Substitutions in a minibinder against a fungal prolyl 4-hydroxylase domain protein

The target was a prolyl 4-hydroxylase alpha subunit domain-containing protein from Sordariomycetes fungi. The site spanned its N-terminal helix, several strands and neighboring loops, and the binder was a 92-residue miniprotein. All structures and binding effects described here were predicted, not measured.

Target sequence: MWANKASNFFASRRGRGAEDDDDDDDVDSYGKDPIQPIYISNDVAIPDDFLSVSSPPPDALPITMKPIDFAQTPLPEYKGCYAVVLDNVLSPSECRQLLRMAEDSVPEAMRFAPKSEGKPRQSRQAAAPDEGDDDGDGDDGDDDGGGGSETKNPWRPALVHVGGGWEVRDKGYRNSDRIIWDQEEIVNRLWARLAQARGLKIVLANVTPNSRVLPASKAATRDLGVRWDFLRVNRRMRFLKYEPGGFFRPHCDGAYASQEDGKILRTWYTIHLYLNDSKAEAGDAAELEGGATCFLSSDGERKIDINPKAGRVLIFQHERLRHSGDDVEAGVKYTMRTDIEYQMRGLEAKPPVV

Starting binder sequence: MEIIEELKLIDLKINGFVVKVLVPIKLSDGKWWLYAEIVGPQNDDGYLDYDDYKDLVEDAIYDSYEDLKEALKKKGLDDVVEEIEKQLEELK

Predicted structure:
């Protein structure tokens, strides 16, 4: 996709899957050409006690943390790579509330975007011609609680980033719906919860020249003794909705790099939050079948699964950890993804001067 | 080794699309570090079609500005050189 990949991609304009599976054309407004989308978020009221460390909801459970020891899995080639599963970071009620807030964050003008596959169901026609019949759930009263006579879809097809803010619809690569919500306070509260897990803060505090998260392509960073200090969780939350047939092909997560006040910022870790239960974790109480996050060997023959569970957070390094979103067989999978931004700190070419 | 000057981030564009972000950095010994980060979607090895992009400008240290400039010109990236020289002139 870049430099020569971008040259192949842009020169061809065929995109991955040159036949352009978008010929199915289920009213996808993005078409097959790359676009530069602009994401705007409404102000959503955030209750003072939402995700509060001091005021957990009645359905909260103690947060647990279990690092993945890849050497003890079918993926020993990832030995030393960082991945950790935290459970109960959000309660089930907090997960539902966060999803509603994410849906509310989508401006009205953006809600009428053409649908992708798996668009939310529309209310049956009962909503349209109601004549004071009831005040109960008019035909779409239970969809998003919007209250209007029309249900507007806040979910839009998830796009593939192709550089510089350009994005393209590539259903052969990923198939899901997405909401982008930029909100600093939510991610700060999420981080305050995560930081209660002992040892997590220390591990994530910095990336040093000896860190195993540094890729071979960053040899100059290592040779110069550059370090990176934790700055913040990225305010841009990517909420994903996978309906049956939804997936995300195997990939490693890309770093985001920027410059702020003359300092280079770079992401090094992904935060992946699961917002509902799977049958694998909750049995028959859940409808979701499939949809695990799957770490994979290079040939795809060996894997480990991280099953969806409401309030579970998977944190892992961008580099080397190849993973996928497995097919959703039944039900709906909801997740939120963000990442951790680090700032570059001066050069550390030598031991301390003293 | 110290950073003497960190230039403003430059988008490396191919056919109008940003493929990498570059930050040219002057070091205290007169060397130049071209910080480079790929910003495209990733394949199984971290970059879509990495073999097509591995020889494009990479994160590297150059012994001098002239070496950096020559490397960029060899890759057909004269517009990046022009932007670097514009920024250097603005610092005077």
């Amino acid at each position: 996709m870049w430099a020569n990949k971008a040259s192949n991609f842009f020169a061809s304009r065929r995109g991955r899957g040159a036949e352009d599976d978008d010929d199915d054309d289920d009213v996808d407004s993005y078409g097959k050409d790359p676009i530069q989308p602009i994401y705007i978020s409404n102000d959503v009221a955030i209750p003072d006690d939402f995700l509060s460390v001091s005021s957990p909801p009645p359905d909260a459970l103690p947060i647990t943390m279990k690092p993945i020891d890849f050497a003890q899995t079918p993926l020993p080639e990832y030995k030393g790579c960082y991945a950790v599963v935290l459970d109960n970071v959000l309660s089930p009620s907090e997960c539902r509330q966060l999803l509603r807030m994410a849906e509310d964050s989508v401006p009205e003008a953006m809600r009428f975007a053409p649908k992708s596959e798996g668009k939310p169901r529309q209310s049956r026609q009962a909503a349209a011609p109601d004549e004071g019949d009831d005040d109960g759930d008019g035909d779409d009263g239970d969809d998003d609680g919007g209250g209007g006579s029309e249900t507007k879809n806040p979910w839009r097809p998830a796009l593939v980033h192709v550089g510089g803010g350009w994005e393209v619809r590539d259903k052969g690569y990923r198939n899901s719906d997405r909401i982008i919500w930029d909100q600093e306070e939510i991610v700060n509260r999420l981080w305050a919860r995560l930081a209660q897990a002992r040892g997590l803060k220390i591990v994530l505090a910095n990336v040093t020249p000896n860190s195993r998260v540094l890729p071979a392509s960053k040899a100059a960073t290592r040779d110069l003794g550059v370090r990176w200090d934790f700055l913040r969780v990225n305010r841009r939350m990517r909420f994903l909705k996978y309906e049956p047939g939804g997936f995300f092909r195997p990939h490693c997560d890309g770093a985001y790099a920027s410059q702020e006040d003359g300092k280079i910022l770079r992401t090094w870790y992904t935060i992946h939050l699961y917002l509902n239960d799977s049958k694998a974790e909750a049995g028959d109480a859940a409808e979701l079948e499939g949809g695990a996050t799957c770490f994979l060997s290079s040939d795809g023959e060996r894997k480990i699964d991280i099953n969806p569970k409401a309030g579970r957070v998977l944190i892992f390094q961008h580099e080397r950890l190849r993973h996928s979103g497995d097919d959703v067989e039944a039900g709906v999978k909801y997740t939120m993804r963000t990442d951790i931004e680090y700032q570059m700190r001066g050069l550390e070419a030598k031991p301390p001067v003293v | 080794m110290e950073i003497i000057e960190e230039l403003k981030l430059i988008d490396l564009k191919i056919n109008g699309f940003v493929v990498k972000v570059l930050v040219p950095i002057k070091l205290s010994d007169g060397k130049w570090w071209l910080y480079a980060e790929i910003v495209g979607p990733q394949n199984d090895d971290g970059y879509l079609d990495y073999d097509d992009y591995k020889d494009l400008v990479e994160d590297a240290i150059y012994d001098s500005y002239e070496d950096l400039k020559e490397a960029l010109k060899k890759k057909g990236l004269d517009d990046v050189v022009e932007e670097i020289e514009k920024q250097l002139e603005e610092l005077k």

Each variant added substitutions to the best design so far, and these were carried forward only if it ranked better.

The first variant was E37K/D44E/Y47G. Binder E37 had formed salt bridges with target K218 and R266, and D44 with target R322, while Y47 lacked a consistent partner. The variant ranked far worse and could not be placed reliably on the target. Repulsion between the new lysine and E37's basic partners was a plausible cause, though the other substitutions may have contributed.

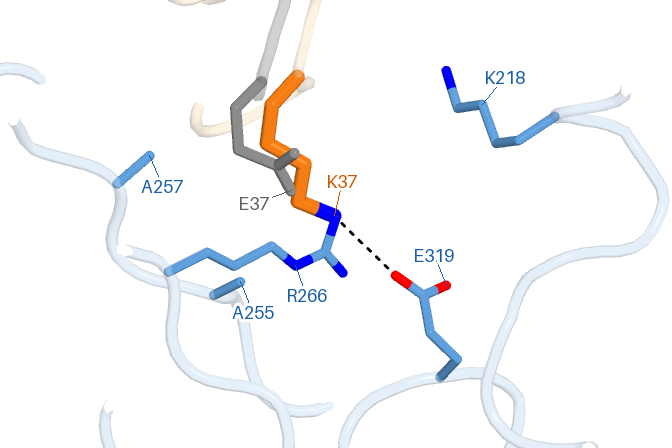
E37K is shown near target K218 and R266, with the old side chain gray, the new one orange and target residues blue. Throughout, dashed lines are the polar contacts of just the one model drawn; the discussion ignores those that don't recur across predictions.

In E6D/L9S, the original glutamate had rested against target I264, and the loop leucine against target S258 and Q259. Predicted affinity decreased. The binder shifted: S9 kept the backbone hydrogen bond to target Q259 but lost S258, and D6 only grazed target G262. The shorter, polar side chains probably covered this strand less well.

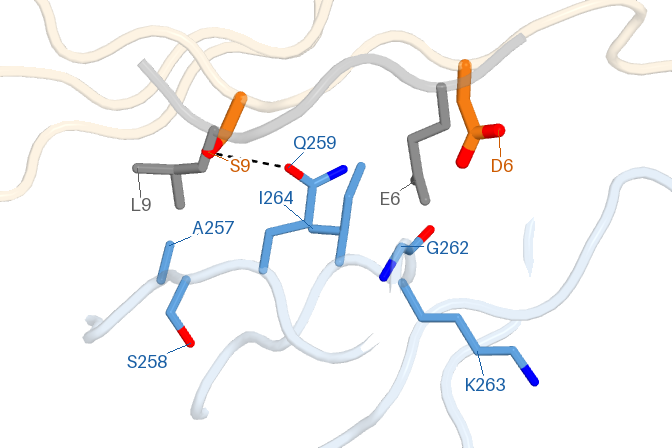
E6D/L9S is shown beside target S258, Q259, G262 and I264.

V23A/L48F changed a strand valine touching target I264 and a loop leucine with no regular contact. The ranking was essentially unchanged. A23 still reached target I264 and F48 met target A6, while binder E6 lost its contact, so small gains and losses may have canceled.

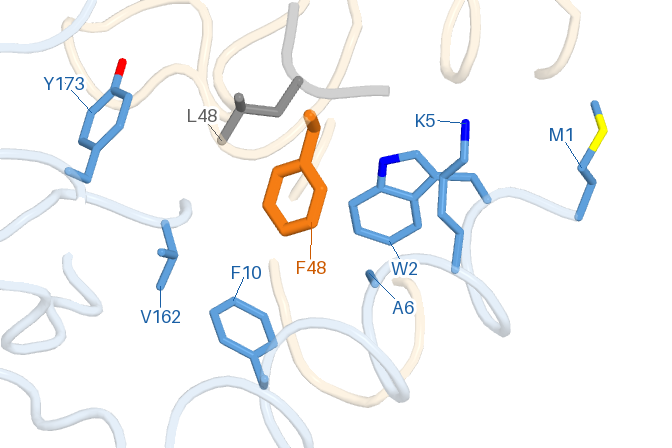
L48F is shown near target W2, A6 and F10.

F17K/W33F replaced two aromatic strand residues. F17 had contacted target F10, P34 and W166, and W33 had covered target A220, L224, V226 and M344. The calculation showed no clear preference. K17 lay against target W2 and P34, while F33 retained most of the tryptophan's partners, suggesting that a smaller ring could serve. New backbone hydrogen bonds from binder I3 may also have offset losses.

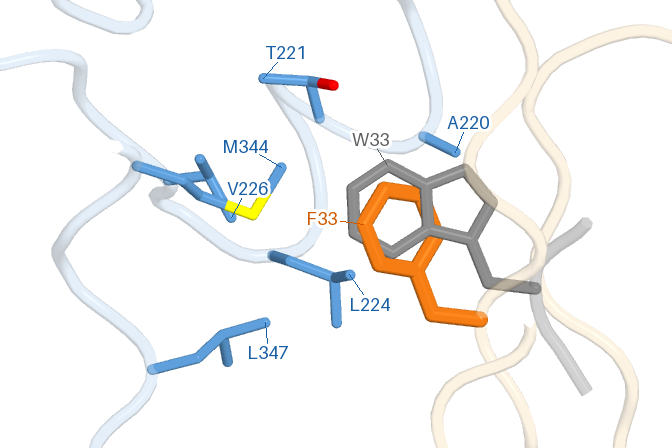
W33F is shown with target A220, L224, V226, M344 and L347.

Next came E6I/V18P/I61V, at strand positions that had touched target I264, G164, and both A220 and L224, respectively. This variant was predicted to bind better and became the best design so far. I6 and P18 kept the same partners, and V61 kept only target L224. Isoleucine probably suited the nonpolar target I264 better than glutamate had, and proline may have stiffened the backbone, but neither effect was isolated.

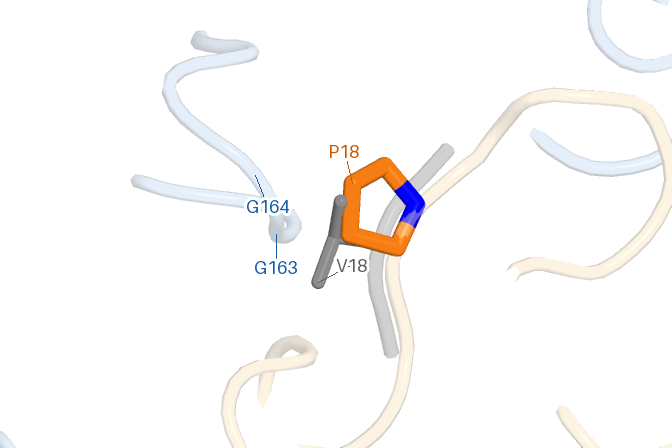
V18P is shown beside target G163 and G164.

V23L/L48Y enlarged the valine against target I264 and the leucine that now touched target F9. The calculation disfavored the pair. Both new side chains kept those partners, so the contacts offered no clear explanation.

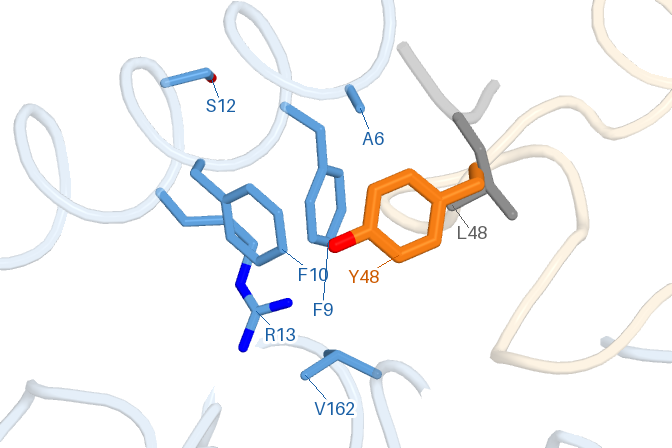
L48Y is shown near target A6, F9, F10 and R13.

P18S/A60S placed serines where proline had met target G164 and alanine had brushed target A220. Predicted affinity stayed about level, and neither was kept. The binder shifted, bringing S18 against target G163, while S60 remained peripheral. Proline thus appeared dispensable at position 18.

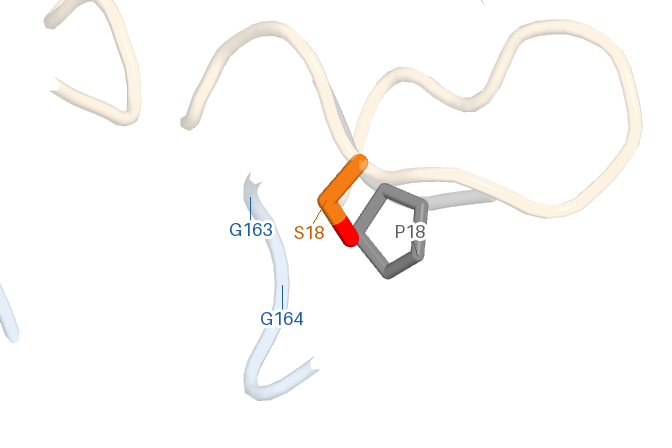
P18S is shown with target G163 and G164.

In F17I/A71Y, the phenylalanine had by now been contacting only target W166, and the helical alanine had no stable partner. The variant ranked better, and both substitutions were carried forward. I17 nestled among target F10, P34, V162, G163 and W166, and binder P18 gained a backbone hydrogen bond with target G164. The branched side chain seemed to fit this largely nonpolar patch well. Y71 made no lasting contact, although an indirect contribution remained possible.

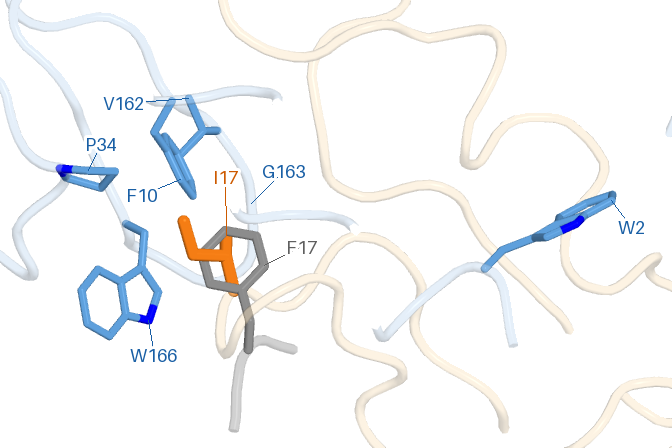
F17I is shown among target F10, P34, V162, G163 and W166.

L7K/Y47N altered two loop residues. L7 had hydrogen-bonded through its backbone to target Q259, and Y47 had by this stage settled against target F10, R13, P34, V162 and V168. The change was expected to reduce affinity. K7 preserved the backbone bond, but N47 had no persistent contact and the binder moved. Loss of the broad tyrosine ring was the likelier cause.

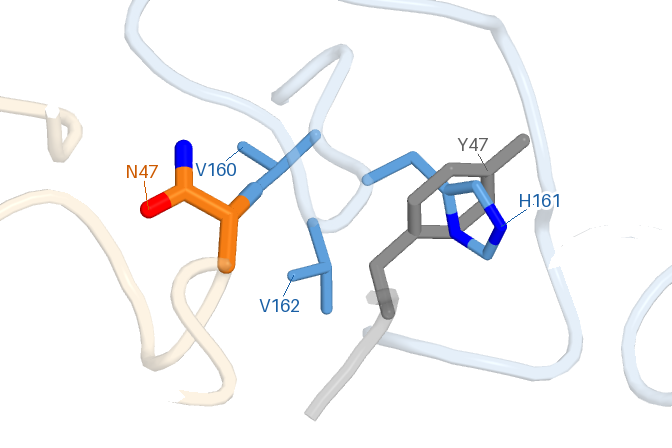
Y47N is shown near target V160, H161 and V162, with the old binder superimposed on the new pose.

P18K/Q42L replaced the proline lying against target G163, G164 and W166, and a loop glutamine that skimmed target C252. It ranked worse. Although L42 reached target V160, K18 scarcely met target G164, the backbone bond there disappeared, and neighboring binder I17 lost part of its packing. A long, charged side chain may have fitted this glycine turn less well than the compact valine, proline or serine.

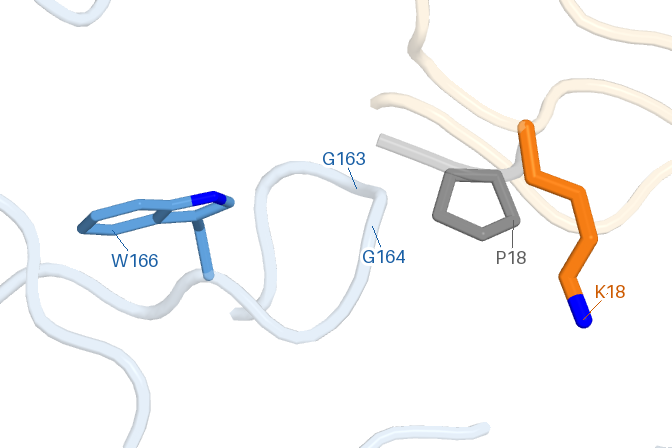
P18K is shown beside target G163, G164 and W166.

Y35E/I38M changed a strand on which tyrosine had pressed against target W228, I264 and M344, and isoleucine had lightly touched target A255. Predicted affinity decreased sharply. M38 remained marginal, while E35 exchanged the tyrosine's packing for a salt bridge with target K218, apparently poor compensation for uncovering a hydrophobic patch.

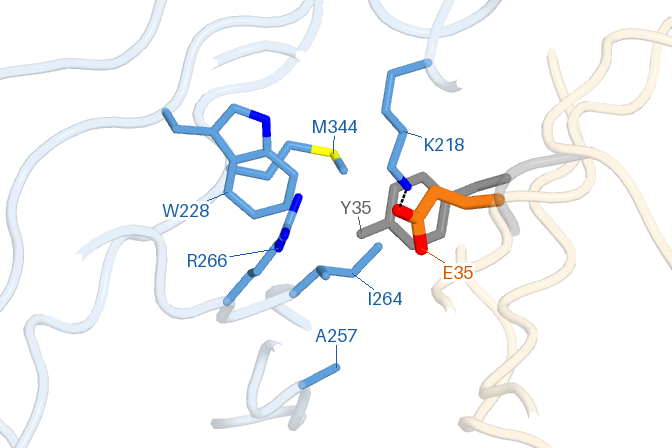
Y35E is shown with target K218, W228, I264 and M344.

M1D/Y35D replaced the same tyrosine along with the terminal methionine, which had touched target L347. The variant was strongly disfavored by the calculation. D1 lay against target L224, and D35 paired with target K218 but lost the ring's contacts. Two similar outcomes with different accompanying substitutions pointed to position 35 as the cause.

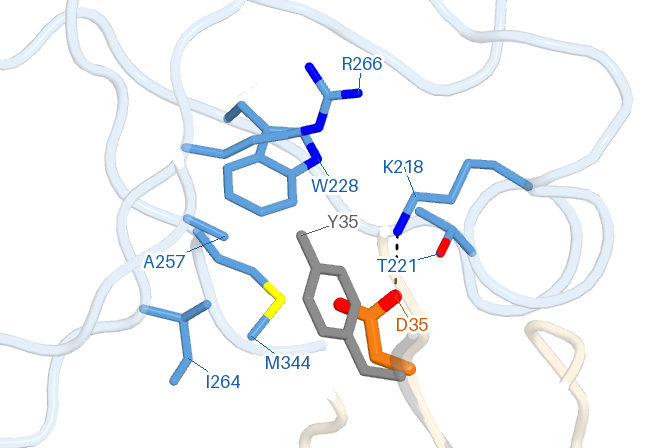
Y35D is shown with target K218, W228, I264 and M344.

W33D/Y47E put acids in place of the tryptophan covering target A220, L224, V226 and M344 and the tyrosine beside target F10, R13 and V162. It was predicted to bind far worse, and no dependable binding arrangement emerged. Introducing charge at two largely nonpolar patches probably removed too much packing, though the two effects could not be separated.

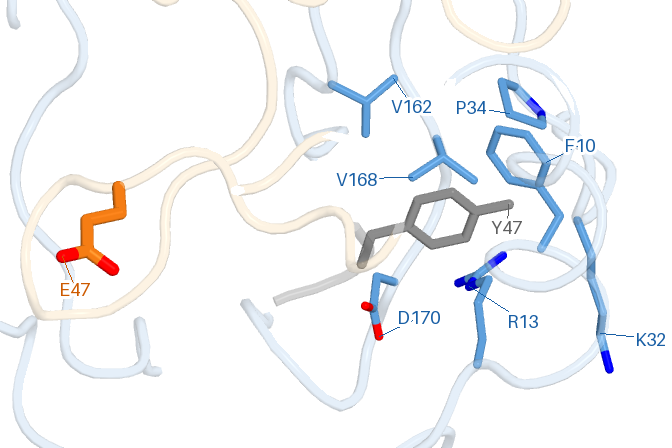
Y47E is shown near target F10, R13, P34 and V162, with the variant superimposed on the earlier design's pose.

V23F/V39S exchanged a strand valine touching target I264 and a loop valine loosely adjoining target H161, G164 and their neighbors. The pair was expected to enhance affinity and was retained. F23 extended across target A257, S258, Q259 and I264. S39 hydrogen-bonded through its backbone to target H161 and also bonded to the backbone of target G164. The binder shifted, and its D44 gained salt bridges with target R174 and R178. Both broader packing and new polar bonds may have helped.

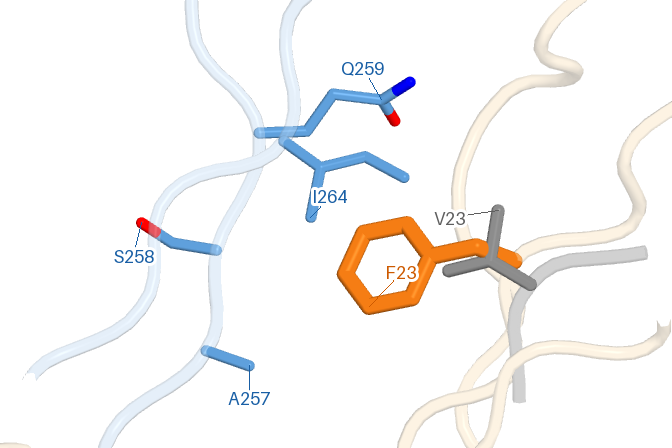
V23F is shown against target A257, S258, Q259 and I264.

This was the best design overall. It carried E6I/F17I/V18P/V23F/V39S/I61V/A71Y and ranked far better than the start, with a confidently predicted interface.

Final binder sequence: MEIIEILKLIDLKINGIPVKVLFPIKLSDGKWWLYAEISGPQNDDGYLDYDDYKDLVEDAVYDSYEDLKEYLKKKGLDDVVEEIEKQLEELK

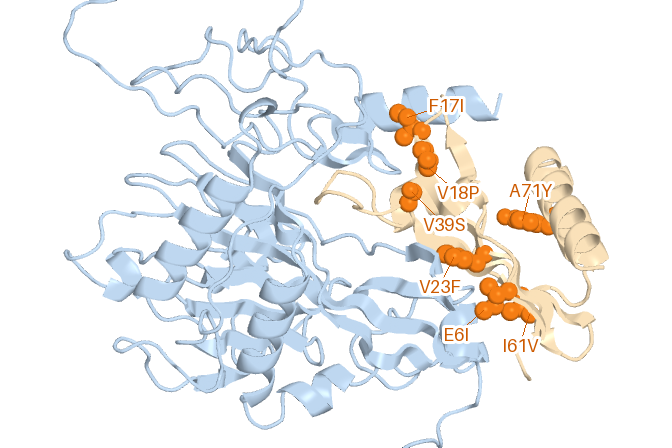
The whole final complex is shown with the target pale blue, the binder pale orange and side chains that differ from the start as orange spheres.

Taken together, the predictions favored a binder that covered the target's hydrophobic patches. The strongest case was for aromatic Y35 against target W228, I264 and M344. Also favored were an aromatic residue at 33 beside target L224, tyrosine at 47 and isoleucine at 17 near target V162, and isoleucine at 6 and phenylalanine at 23 against target I264. Since substitutions always came in groups, these individual preferences were inferences.

Around that packing, the favored design had a compact residue at 18, a small hydrogen-bonding residue at 39, and acids facing basic groups: binder E37 opposite target K218 and R266, and binder D44 opposite target R174, R178 and R337. The calculation disfavored variants that replaced the rings at 33, 35 or 47 with acidic or small residues, put lysine at 18 or 37, or shortened positions 6 and 9 to small polar side chains.